Sequence changes in a minibinder against a plant CBBY-like protein

The target was a CBBY-like protein from green plants (Viridiplantae), possibly a single domain of it. The binding site spanned several β-strands and the helices and loops beside them.

Target sequence: MRRLPCRVACAASSASTLPAALLFDCDGVLVDTEKDGHRISFNETFQERELGVTWDVDLYGELLEIGGGKERMTAYFNKTGWPANAPSSDEERKQFVASLHKRKTELFMALIEKKLLPLRPGVAKLIDQALSQGVNVAVCSTSNEKAVSAIVSFLLGPERAEKMKIFAGDVVPRKKPDPAIYLLAASTLNVEPSRCVVVEDSAIGLAAAKAAGMNYTADEDFLNADAVFDCIGDPPEERFDLAFCGSLLEKQYVS

Starting binder, 65 residues: RIIIKPLPEPTPENMFEFLARVAEYLLKRLEDTDDEEEREKIMERLMEVLEQMQRAMERMEELNR

In silico complex, binder last:
């Protein structure tokens, strides 16, 4: 955790101490998408189809090592046995899993639209601080554009959504850990990447943020100002605010 | 867990190369997309990227002076 020595000492140029933009990942940052969204929707799908399968938090955490929803179900069924009402041929099983995944996606979208997926603590506060100060706010995610847009518009609300930029889905040729999505966001916002602060939850996303200024030579810019918290938080349990994000861009006052 | 990290600054050359790859990608998507609404969105993004490429090129010229 990083600390500032004194707020009064920074009054000389408050504009130079704020980020030009906050770049938020969606999953694990705005919402706990996997635990509170996808897991619930998979279980609703399994229940509708009477498969006798329930994925609790611990099991789902293990399954998350598999990177796709269809692959996740296939691996699980191969390991634990296919449901009695599932087909037996490989090709028909592939279609069966595709059908489950389609239904899970519908139920997941319904969960968002009904506002049953809670925002993580402090995210709305930090976004409101940024918007009120003229700091650009973007959401940068490799997830499906429709899902990310729904999270922003339904859970953060249309007023915030109108003032934010969304970079999601197939907008860049390469996904994280490639820095493409963060670089596109900074460029589209017409701000210097070095004035942007990324808010992430994952090693893959951190790698993308670190790579945003690199080429293959011995480039020196190994970001020296990381900070890690359990959440953003709301008062009185706030972990950090907009001013703290800005302070990470400065080295002038050894804090 | 939440991680806060400032972005590094890419060189103007790396930014230009990146934007060129994005433009190429969007052109390929345009070839593969039949839906008129989606095509319009891709075209708009492509025009934005081309403008961004122009800015990156101007920055490269400044630094080579």
């Amino acid at each position: 955790m990083r600390r500032l020595p004194c707020r009064v000492a920074c009054a000389a140029s408050s504009a130079s101490t704020l980020p030009a933009a906050l770049l938020f990942d969606c999953d694990g940052v705005l919402v706990d998408t996997e635990k509170d969204g996808h897991r619930i929707s998979f279980n609703e799908t399994f229940q509708e189809r009477e498969l006798g399968v329930t994925w609790d938090v611990d099991l789902y955490g293990e399954l998350l090592e598999i990177g796709g929803g269809k692959e996740r179900m296939t691996a699980y069924f191969n390991k634990t046995g296919w449901p009695a009402n599932a087909p037996s041929s490989d090709e028909e099983r592939k279609q069966f899993v595709a059908s489950l995944h389609k239904r899970k996606t519908e139920l997941f979208m319904a969960l968002i639209e009904k506002k049953l997926l809670p925002l993580r603590p402090g995210v709305a506060k930090l976004i409101d601080q940024a918007l009120s100060q003229g700091v650009n706010v973007a959401v940068c995610s490799t997830s499906n554009e429709k899902a990310v847009s729904a999270i922003v518009s339904f859970l953060l609300g249309p007023e915030r959504a109108e003032k934010m930029k969304i970079f999601a889905g197939d907008v860049v040729p390469r996904k994280k850990p490639d820095p493409a999505i963060y670089l596109l966001a900074a460029s589209t916002l017409n701000v210097e990447p070095s004035r942007c602060v990324v808010v992430e939850d994952s090693a893959i996303g951190l790698a993308a943020a670190k790579a945003a200024g690199m080429n293959y030579t011995a480039d020196e810019d190994f970001l020296n100002a990381d900070a890690v918290f359990d959440c953003i938080g709301d008062p009185p349990e706030e972990r950090f605010d907009l001013a703290f994000c800005g302070s990470l861009l400065e080295k002038q006052y050894v804090s | 867990r939440i991680i806060i990290k400032p972005l590094p600054e890419p060189t103007p050359e790396n930014m230009f190369e990146f934007l060129a790859r994005v433009a190429e990608y969007l052109l390929k998507r345009l070839e593969d997309t039949d839906d008129e609404e989606e095509r319009e969105k891709i075209m708009e993004r492509l025009m934005e990227v081309l403008e961004q490429m122009q800015r990156a090129m101007e920055r490269m010229e400044e630094l080579n002076r």

All structures and outcomes here were computed, and none was checked by experiment.

In the starting model, binder residues 2 to 6 formed a strand whose backbone hydrogen-bonded to the target's Val198 and Glu200 on one side and Ala227 and Phe229 on the other. A loop and two helices followed. Each trial altered the parent, meaning the best design so far, and was compared with it.

Trial 1, Tyr25→Met/Arg55→Glu, was predicted to impair binding severely and was discarded. Tyr25, in the binder's first helix, had rested against the target's Asp170, Val172 and Pro173 and hydrogen-bonded to the Asp170 backbone. Arg55, in its second helix, had only grazed target Ser187 and Asn190. The variant could not be placed reliably, so there were no new contacts to read, and neither change could be blamed alone.

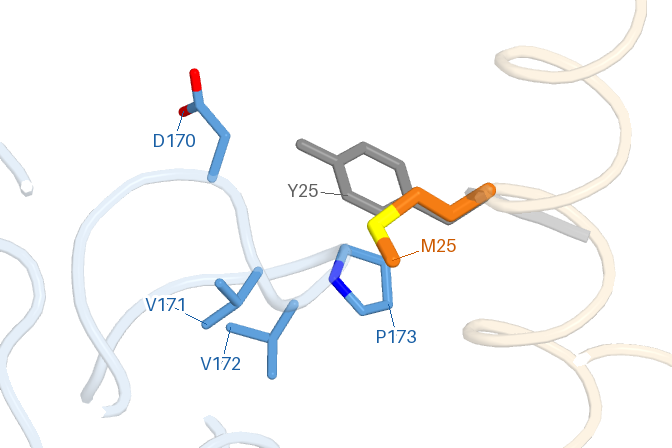
Tyr25→Met beside target Asp170, Val171, Val172 and Pro173, with the old side chain gray, the new one orange and target residues blue. These views use one predicted model apiece and draw its polar contacts as dashes; the text follows the consensus of the predictions, so the two can differ.

Trial 2 made Ile4→Val in the binder's strand and left predicted binding about the same. Valine, one carbon smaller, kept the backbone bond to target Ala227 and the packing against Phe229, Phe240 and Leu248, but no longer reached Phe244. This hydrophobic pocket apparently tolerated the small loss. The parent stayed.

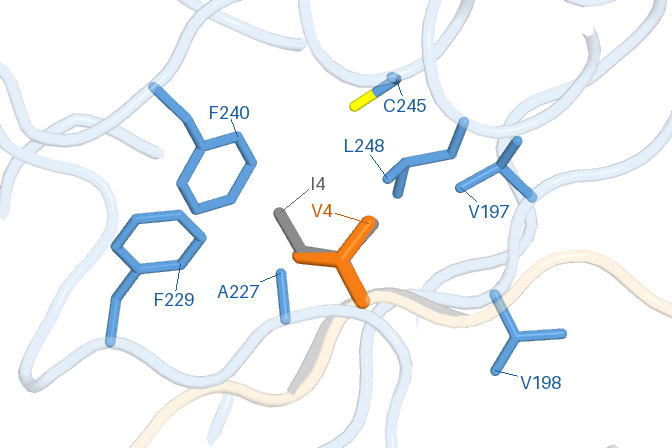
Ile4→Val among target residues including Ala227, Phe229, Phe240 and Leu248.

In trial 3, Ile4→Leu was predicted to improve binding. Leucine gave up target Phe229 but held Phe240, Phe244 and Leu248, and added packing against Val197, Val199, Ala227 and Cys245 and a backbone bond to Asp226. Leucine branches farther from the backbone than isoleucine or valine, a shape that probably filled the pocket better at no extra size. This design became the parent.

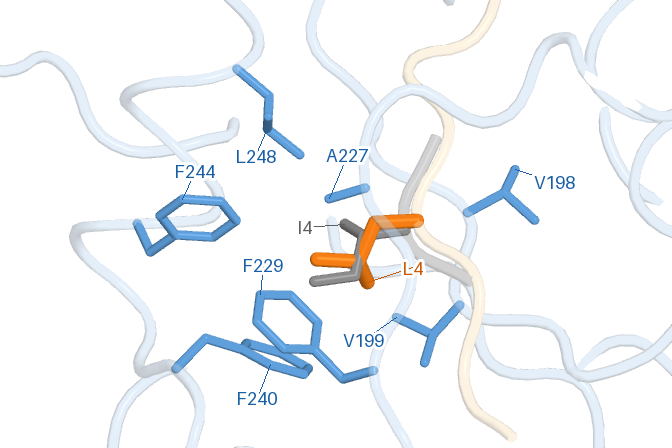
Ile4→Leu with target Val199, Ala227, Phe240, Phe244 and Leu248.

Trial 4 introduced Arg45→Glu in the binder's second helix, which greatly impaired predicted binding and was dropped. In the parent, the arginine only brushed target Val171, although in the starting model it had formed a salt bridge with target Glu145. Repulsion between the glutamates is a plausible cause, but the variant gave no dependable complex in which to check it.

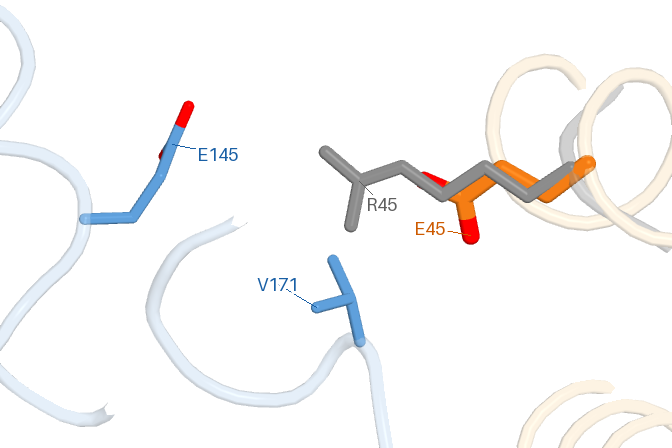
Arg45→Glu near target Glu145 and Val171.

Tyr25→Val, in trial 5, was predicted to impair binding sharply, and the parent stood. Tyrosine had lain along the target loop from Asp170 to Pro173, whereas valine reached only Pro173. New contacts between binder Asn14 and target Asn215 did not compensate. The loop seemed to need the reach and broad face of the ring, and valine is also less suited to a helix.

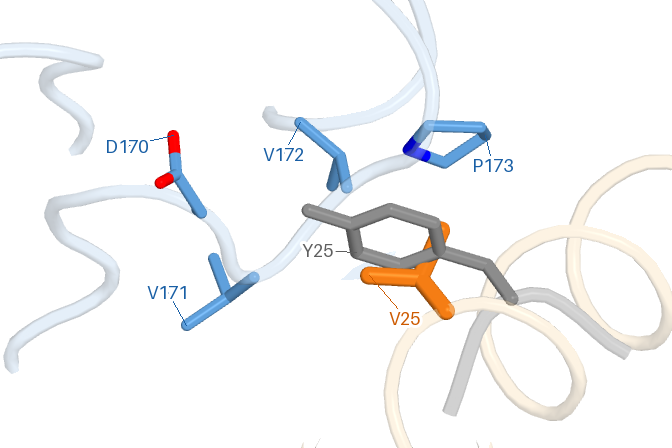
Tyr25→Val beside the target loop from Asp170 to Pro173.

With Glu9→Arg in the binder's loop, trial 6 strongly impaired modelled binding and was rejected. Glutamate had sat near the like charge of target Glu192, but it also packed against Pro193 and Ser194 and hydrogen-bonded to the latter. Arginine lost these contacts and formed a salt bridge with target Glu65 instead, while binder Leu4, Pro10 and Tyr25 each lost some packing. The fit around target Ser194 probably mattered more than relief from repulsion.

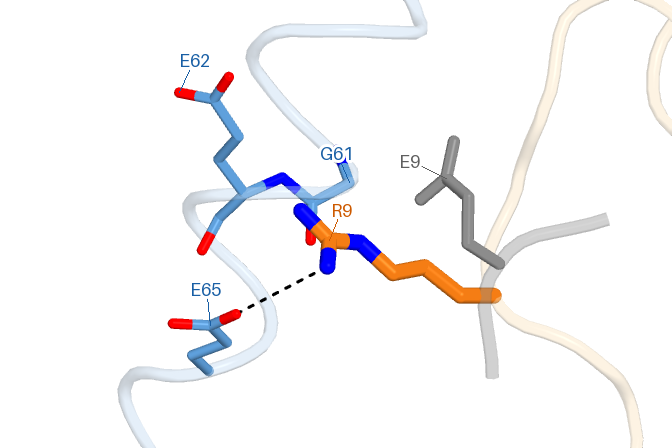
Glu9→Arg near target Gly61, Glu62 and Glu65, with the old binder laid onto the new pose.

Trial 7 shortened a strand side chain with Ile2→Val, was predicted to impair binding, and was not kept. Valine preserved the backbone bond to target Phe229 and the packing against Cys231, Ile232 and Phe240, but fell short of the target's Val29 and Arg120. That lost reach may explain why a trim tolerated at binder position 4 was costly here.

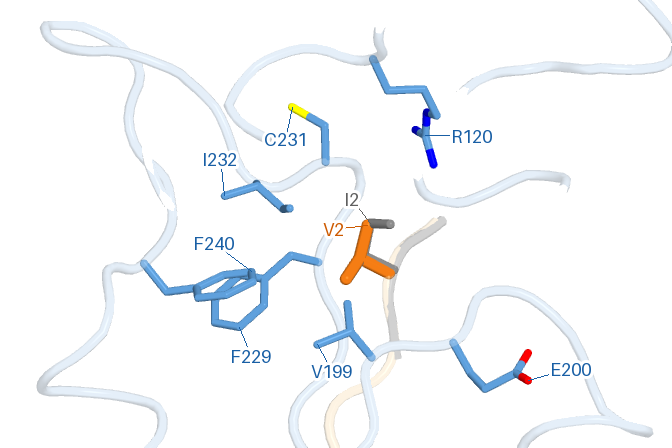
Ile2→Val with target Arg120, Phe229, Cys231, Ile232 and Phe240.

Trial 8, Ile2→Tyr, made no appreciable difference to predicted binding. Tyrosine retained isoleucine's partners, reached target Val199 and hydrogen-bonded to the backbone of target Val29. Meanwhile, binder Leu4 lost its packing against target Val197 and Ala227, so gains and losses may have cancelled. Isoleucine remained in the parent.

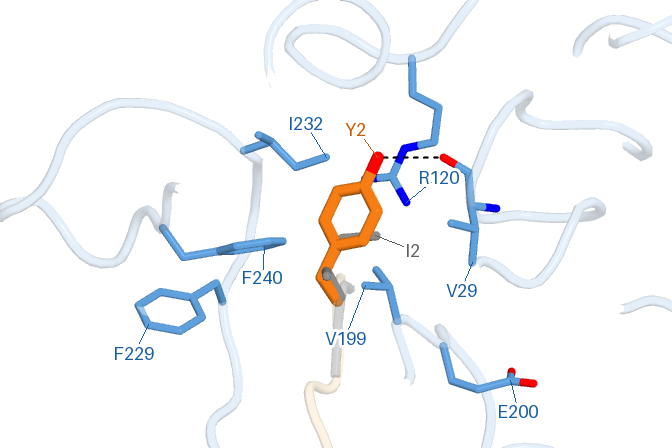
Ile2→Tyr with target Val29, Arg120, Val199, Phe229 and Phe240.

Trial 9 combined Tyr25→Arg/Leu26→Met in the first helix and was predicted to impair binding greatly. Arginine formed a salt bridge with target Asp170 and still lay against Val172 and Pro173, but lost Val171. Methionine made no lasting contact where leucine had skimmed that same valine. The pair was discarded. Its effects could not be separated, though the result was consistent with this loop preferring an aromatic ring.

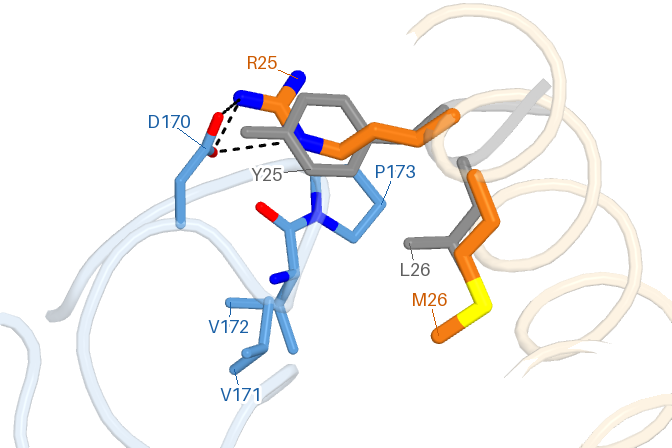
Tyr25→Arg/Leu26→Met beside target Asp170, Val171, Val172 and Pro173.

Lys5→Ala/Arg59→Lys, in trial 10, was predicted to improve binding, and both changes were carried forward. Alanine kept the strand's backbone bond to target Val198 but shed lysine's salt bridge with Asp226 and its packing against Leu206, Ala209 and Lys210. In the binder's second helix, Lys59 lightly touched target Glu192, where arginine had had no regular partner. These contacts do not readily explain the gain. Removing a positive charge beside target Lys210 may have helped, but neither change was tested alone.

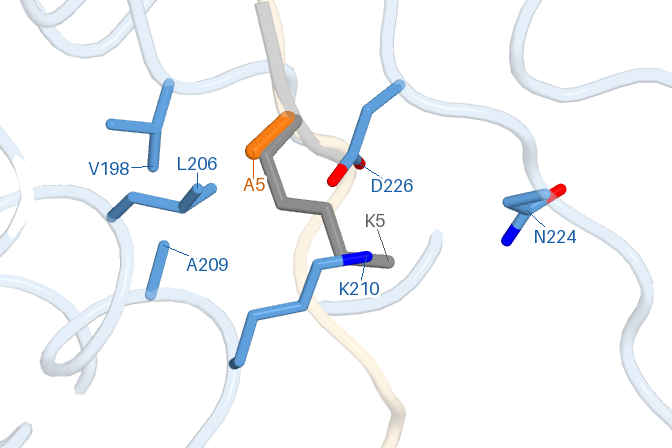
Lys5→Ala with target Val198, Leu206, Ala209, Lys210 and Asp226.

Trial 11 paired Ile3→Tyr/Phe18→Asn, improved predicted binding, and supplied the next parent. In the strand, tyrosine kept the backbone bond to target Glu200 and the contact with Asp201, while trading Leu206 for packing against Glu200, Ser202, Ala225 and Val228. A ring with a polar tip plausibly suited this mixed surface. In the first helix, asparagine lost target Leu184 but stayed against Ala180 and Leu183 and hydrogen-bonded to the Ala180 backbone. Other contacts shifted too, with binder Leu4 gaining target Phe229 and binder Ile2 losing target Ile232. The credit belonged to the pair.

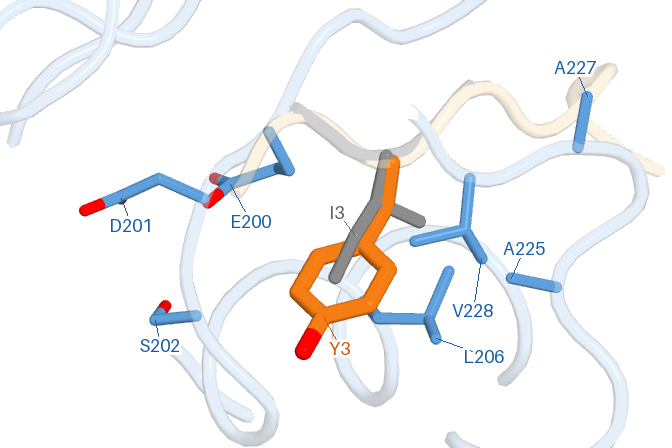
Ile3→Tyr with target Glu200, Asp201, Ser202, Leu206, Ala225 and Val228.

In trial 12, Arg1→Lys at the binder's N-terminus was predicted to impair binding severely and was set aside. Arginine had made only glancing contacts with the target, including Glu200, Asp201 and Asp230, and the lysine variant had no trustworthy placement. Since the charge was preserved, arginine's broad guanidinium group may have suited these acidic surroundings better, but such light contacts do not explain so large an effect.

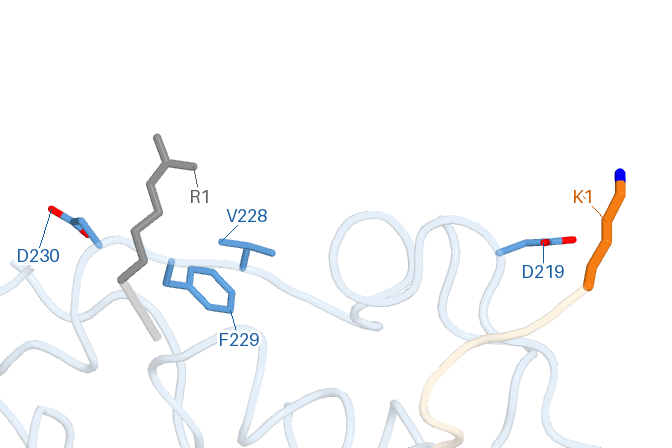
Arg1→Lys near target Asp219, Val228, Phe229 and Asp230, with the variant laid onto the earlier design's pose.

After Asp32→Ala in trial 13, predicted binding was essentially unchanged, and the parent was retained. Neither side chain at this position in the first helix made persistent contact with the target, which probably explains why removing the charge mattered so little.

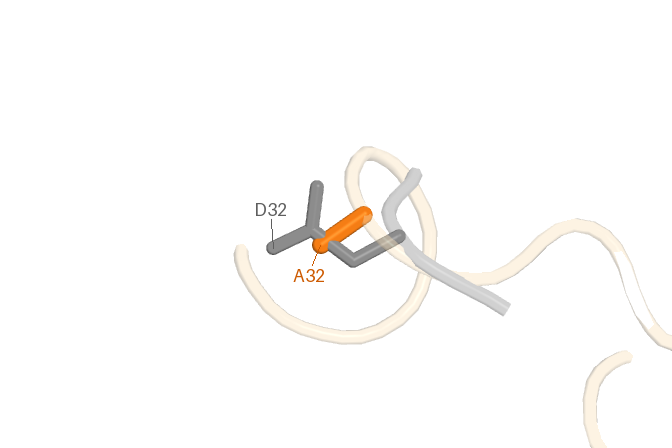
Asp32→Ala, with no target residue close enough to be drawn.

Trial 14, Asn18→Phe/Gln52→His, brought a large impairment in computed binding and was dropped. The restored phenylalanine touched target Leu183 but lost asparagine's packing and hydrogen bond at Ala180. In the second helix, histidine kept glutamine's contact with target Ser187, bonded to its backbone and reached Thr188. However, binder Met15 and Val22 came away from target Ser187 and Leu184, respectively. The bulkier pair may have unseated the first helix, though either change could have been responsible.

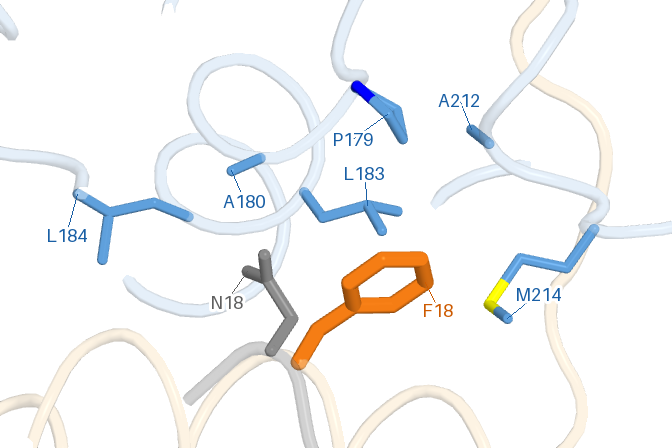
Asn18→Phe with target Pro179, Ala180, Leu183 and Leu184.

Trial 15 placed Pro6→Val at the end of the strand and was predicted to improve binding. Valine kept proline's contacts with target Leu248 and Leu249, added Ser194 and Gln252, and replaced packing against Asp226 with a hydrogen bond from its own backbone. Proline lacks the amide hydrogen needed to donate such a bond, and valine favors strands, so both properties probably helped. Binder Gln52 also gained hydrogen bonds to target Ser187 and Thr188. The change entered the parent.

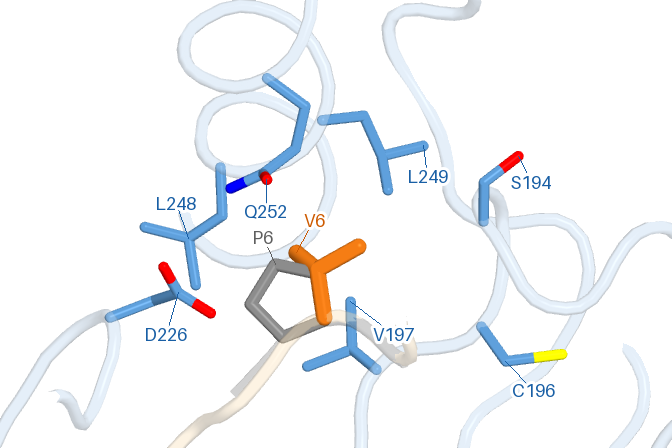
Pro6→Val with target Ser194, Asp226, Leu248, Leu249 and Gln252.

Arg1→Pro, in trial 16, impaired predicted binding and was not adopted. Proline skimmed much the same target surface as arginine, plus Arg120. Elsewhere, binder Ala5 lost target Lys210, and binder Arg45 moved from target Phe167 to Val171. Lost charge could not be the whole story at position 1, because lysine had kept the charge and suffered a larger drop against its own parent.

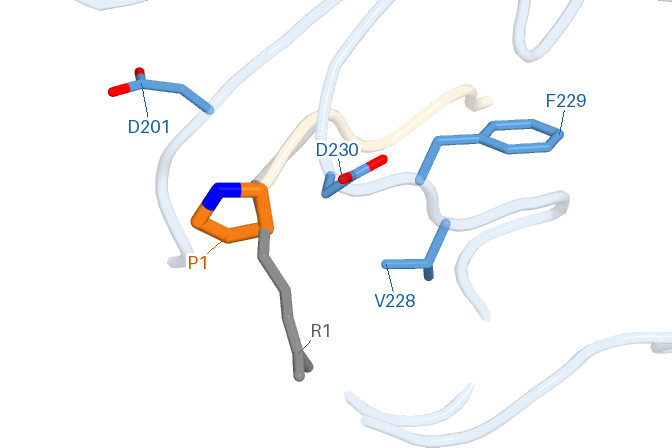
Arg1→Pro near target Asp201, Val228, Phe229 and Asp230.

Trial 17 made Arg1→Pro/Arg45→Gln, which was predicted to impair binding and left the parent in place. Proline again touched the target lightly, while glutamine exchanged arginine's packing against target Phe167 for a faint contact with Val171. The outcome resembled that of Arg1→Pro alone, suggesting that a neutral residue at binder position 45 was easier to accommodate than the earlier glutamate.

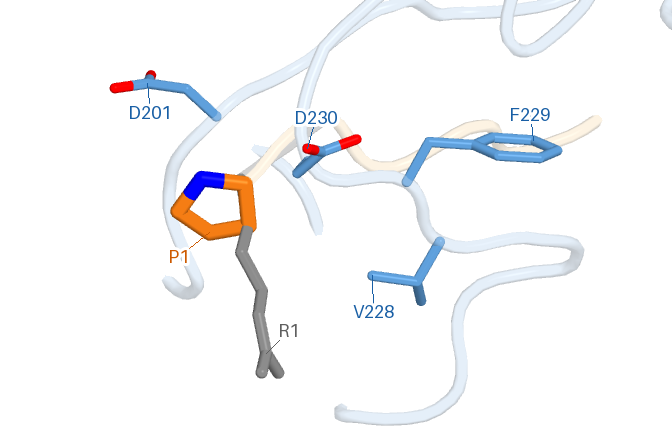
Arg1→Pro in the trial 17 variant, with target Asp201, Val228, Phe229 and Asp230.

In trial 18, Arg1→Pro/Met15→Gln was predicted to impair binding greatly and was rejected. Proline's contacts remained slight. Met15, in the binder's first helix, had packed against target Leu183 and Ser187. Glutamine kept the Leu183 contact and hydrogen-bonded to both, but binder Gln52 lost its bonds to target Ser187 and Thr188. Because Arg1→Pro alone cost less, Met15→Gln probably added to the damage, perhaps by competing for that serine.

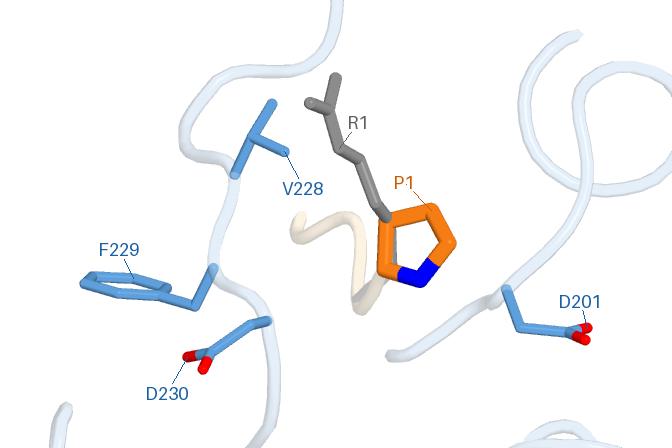
Arg1→Pro in the trial 18 variant, with target Asp201, Val228, Phe229 and Asp230.

The best design was that of trial 15, carrying Ile3→Tyr/Ile4→Leu/Lys5→Ala/Pro6→Val/Phe18→Asn/Arg59→Lys. Its interface was modelled with confidence, and its predicted binding was far better than at the start.

Final sequence: RIYLAVLPEPTPENMFENLARVAEYLLKRLEDTDDEEEREKIMERLMEVLEQMQRAMEKMEELNR

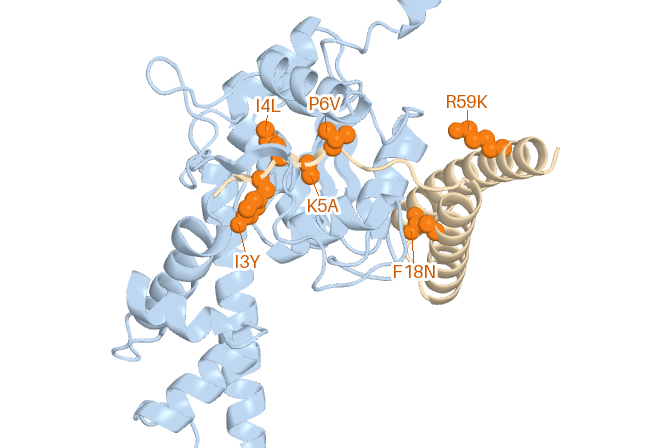
The whole final complex, with the target pale blue, the binder pale orange and side chains that differ from the start as orange spheres.

For this target, the predictions favored a binder strand held by backbone hydrogen bonds on both edges, with side chains fitted to their pockets. That meant isoleucine or tyrosine over the shorter valine at position 2, leucine at 4, and valine over proline at 6. Tyr3 with Asn18, and Ala5 with Lys59, were favored as pairs. In the binder's loop, Leu7 provided hydrophobic packing but was never varied, while Glu9 was preferred to arginine beside target Ser194.

Along the binder's helices, the predictions favored aromatic Tyr25 against the target loop from Asp170 to Pro173, with nonpolar Met15 and hydrogen-bonding Gln52 around target Ser187. They argued against reversing the charge at binder positions 9 or 45, combining Phe18 with His52, or replacing Arg1 with lysine or proline, however light its contacts looked. New hydrogen bonds or salt bridges did not by themselves ensure better predicted binding, so each had to be weighed against the contacts lost around it.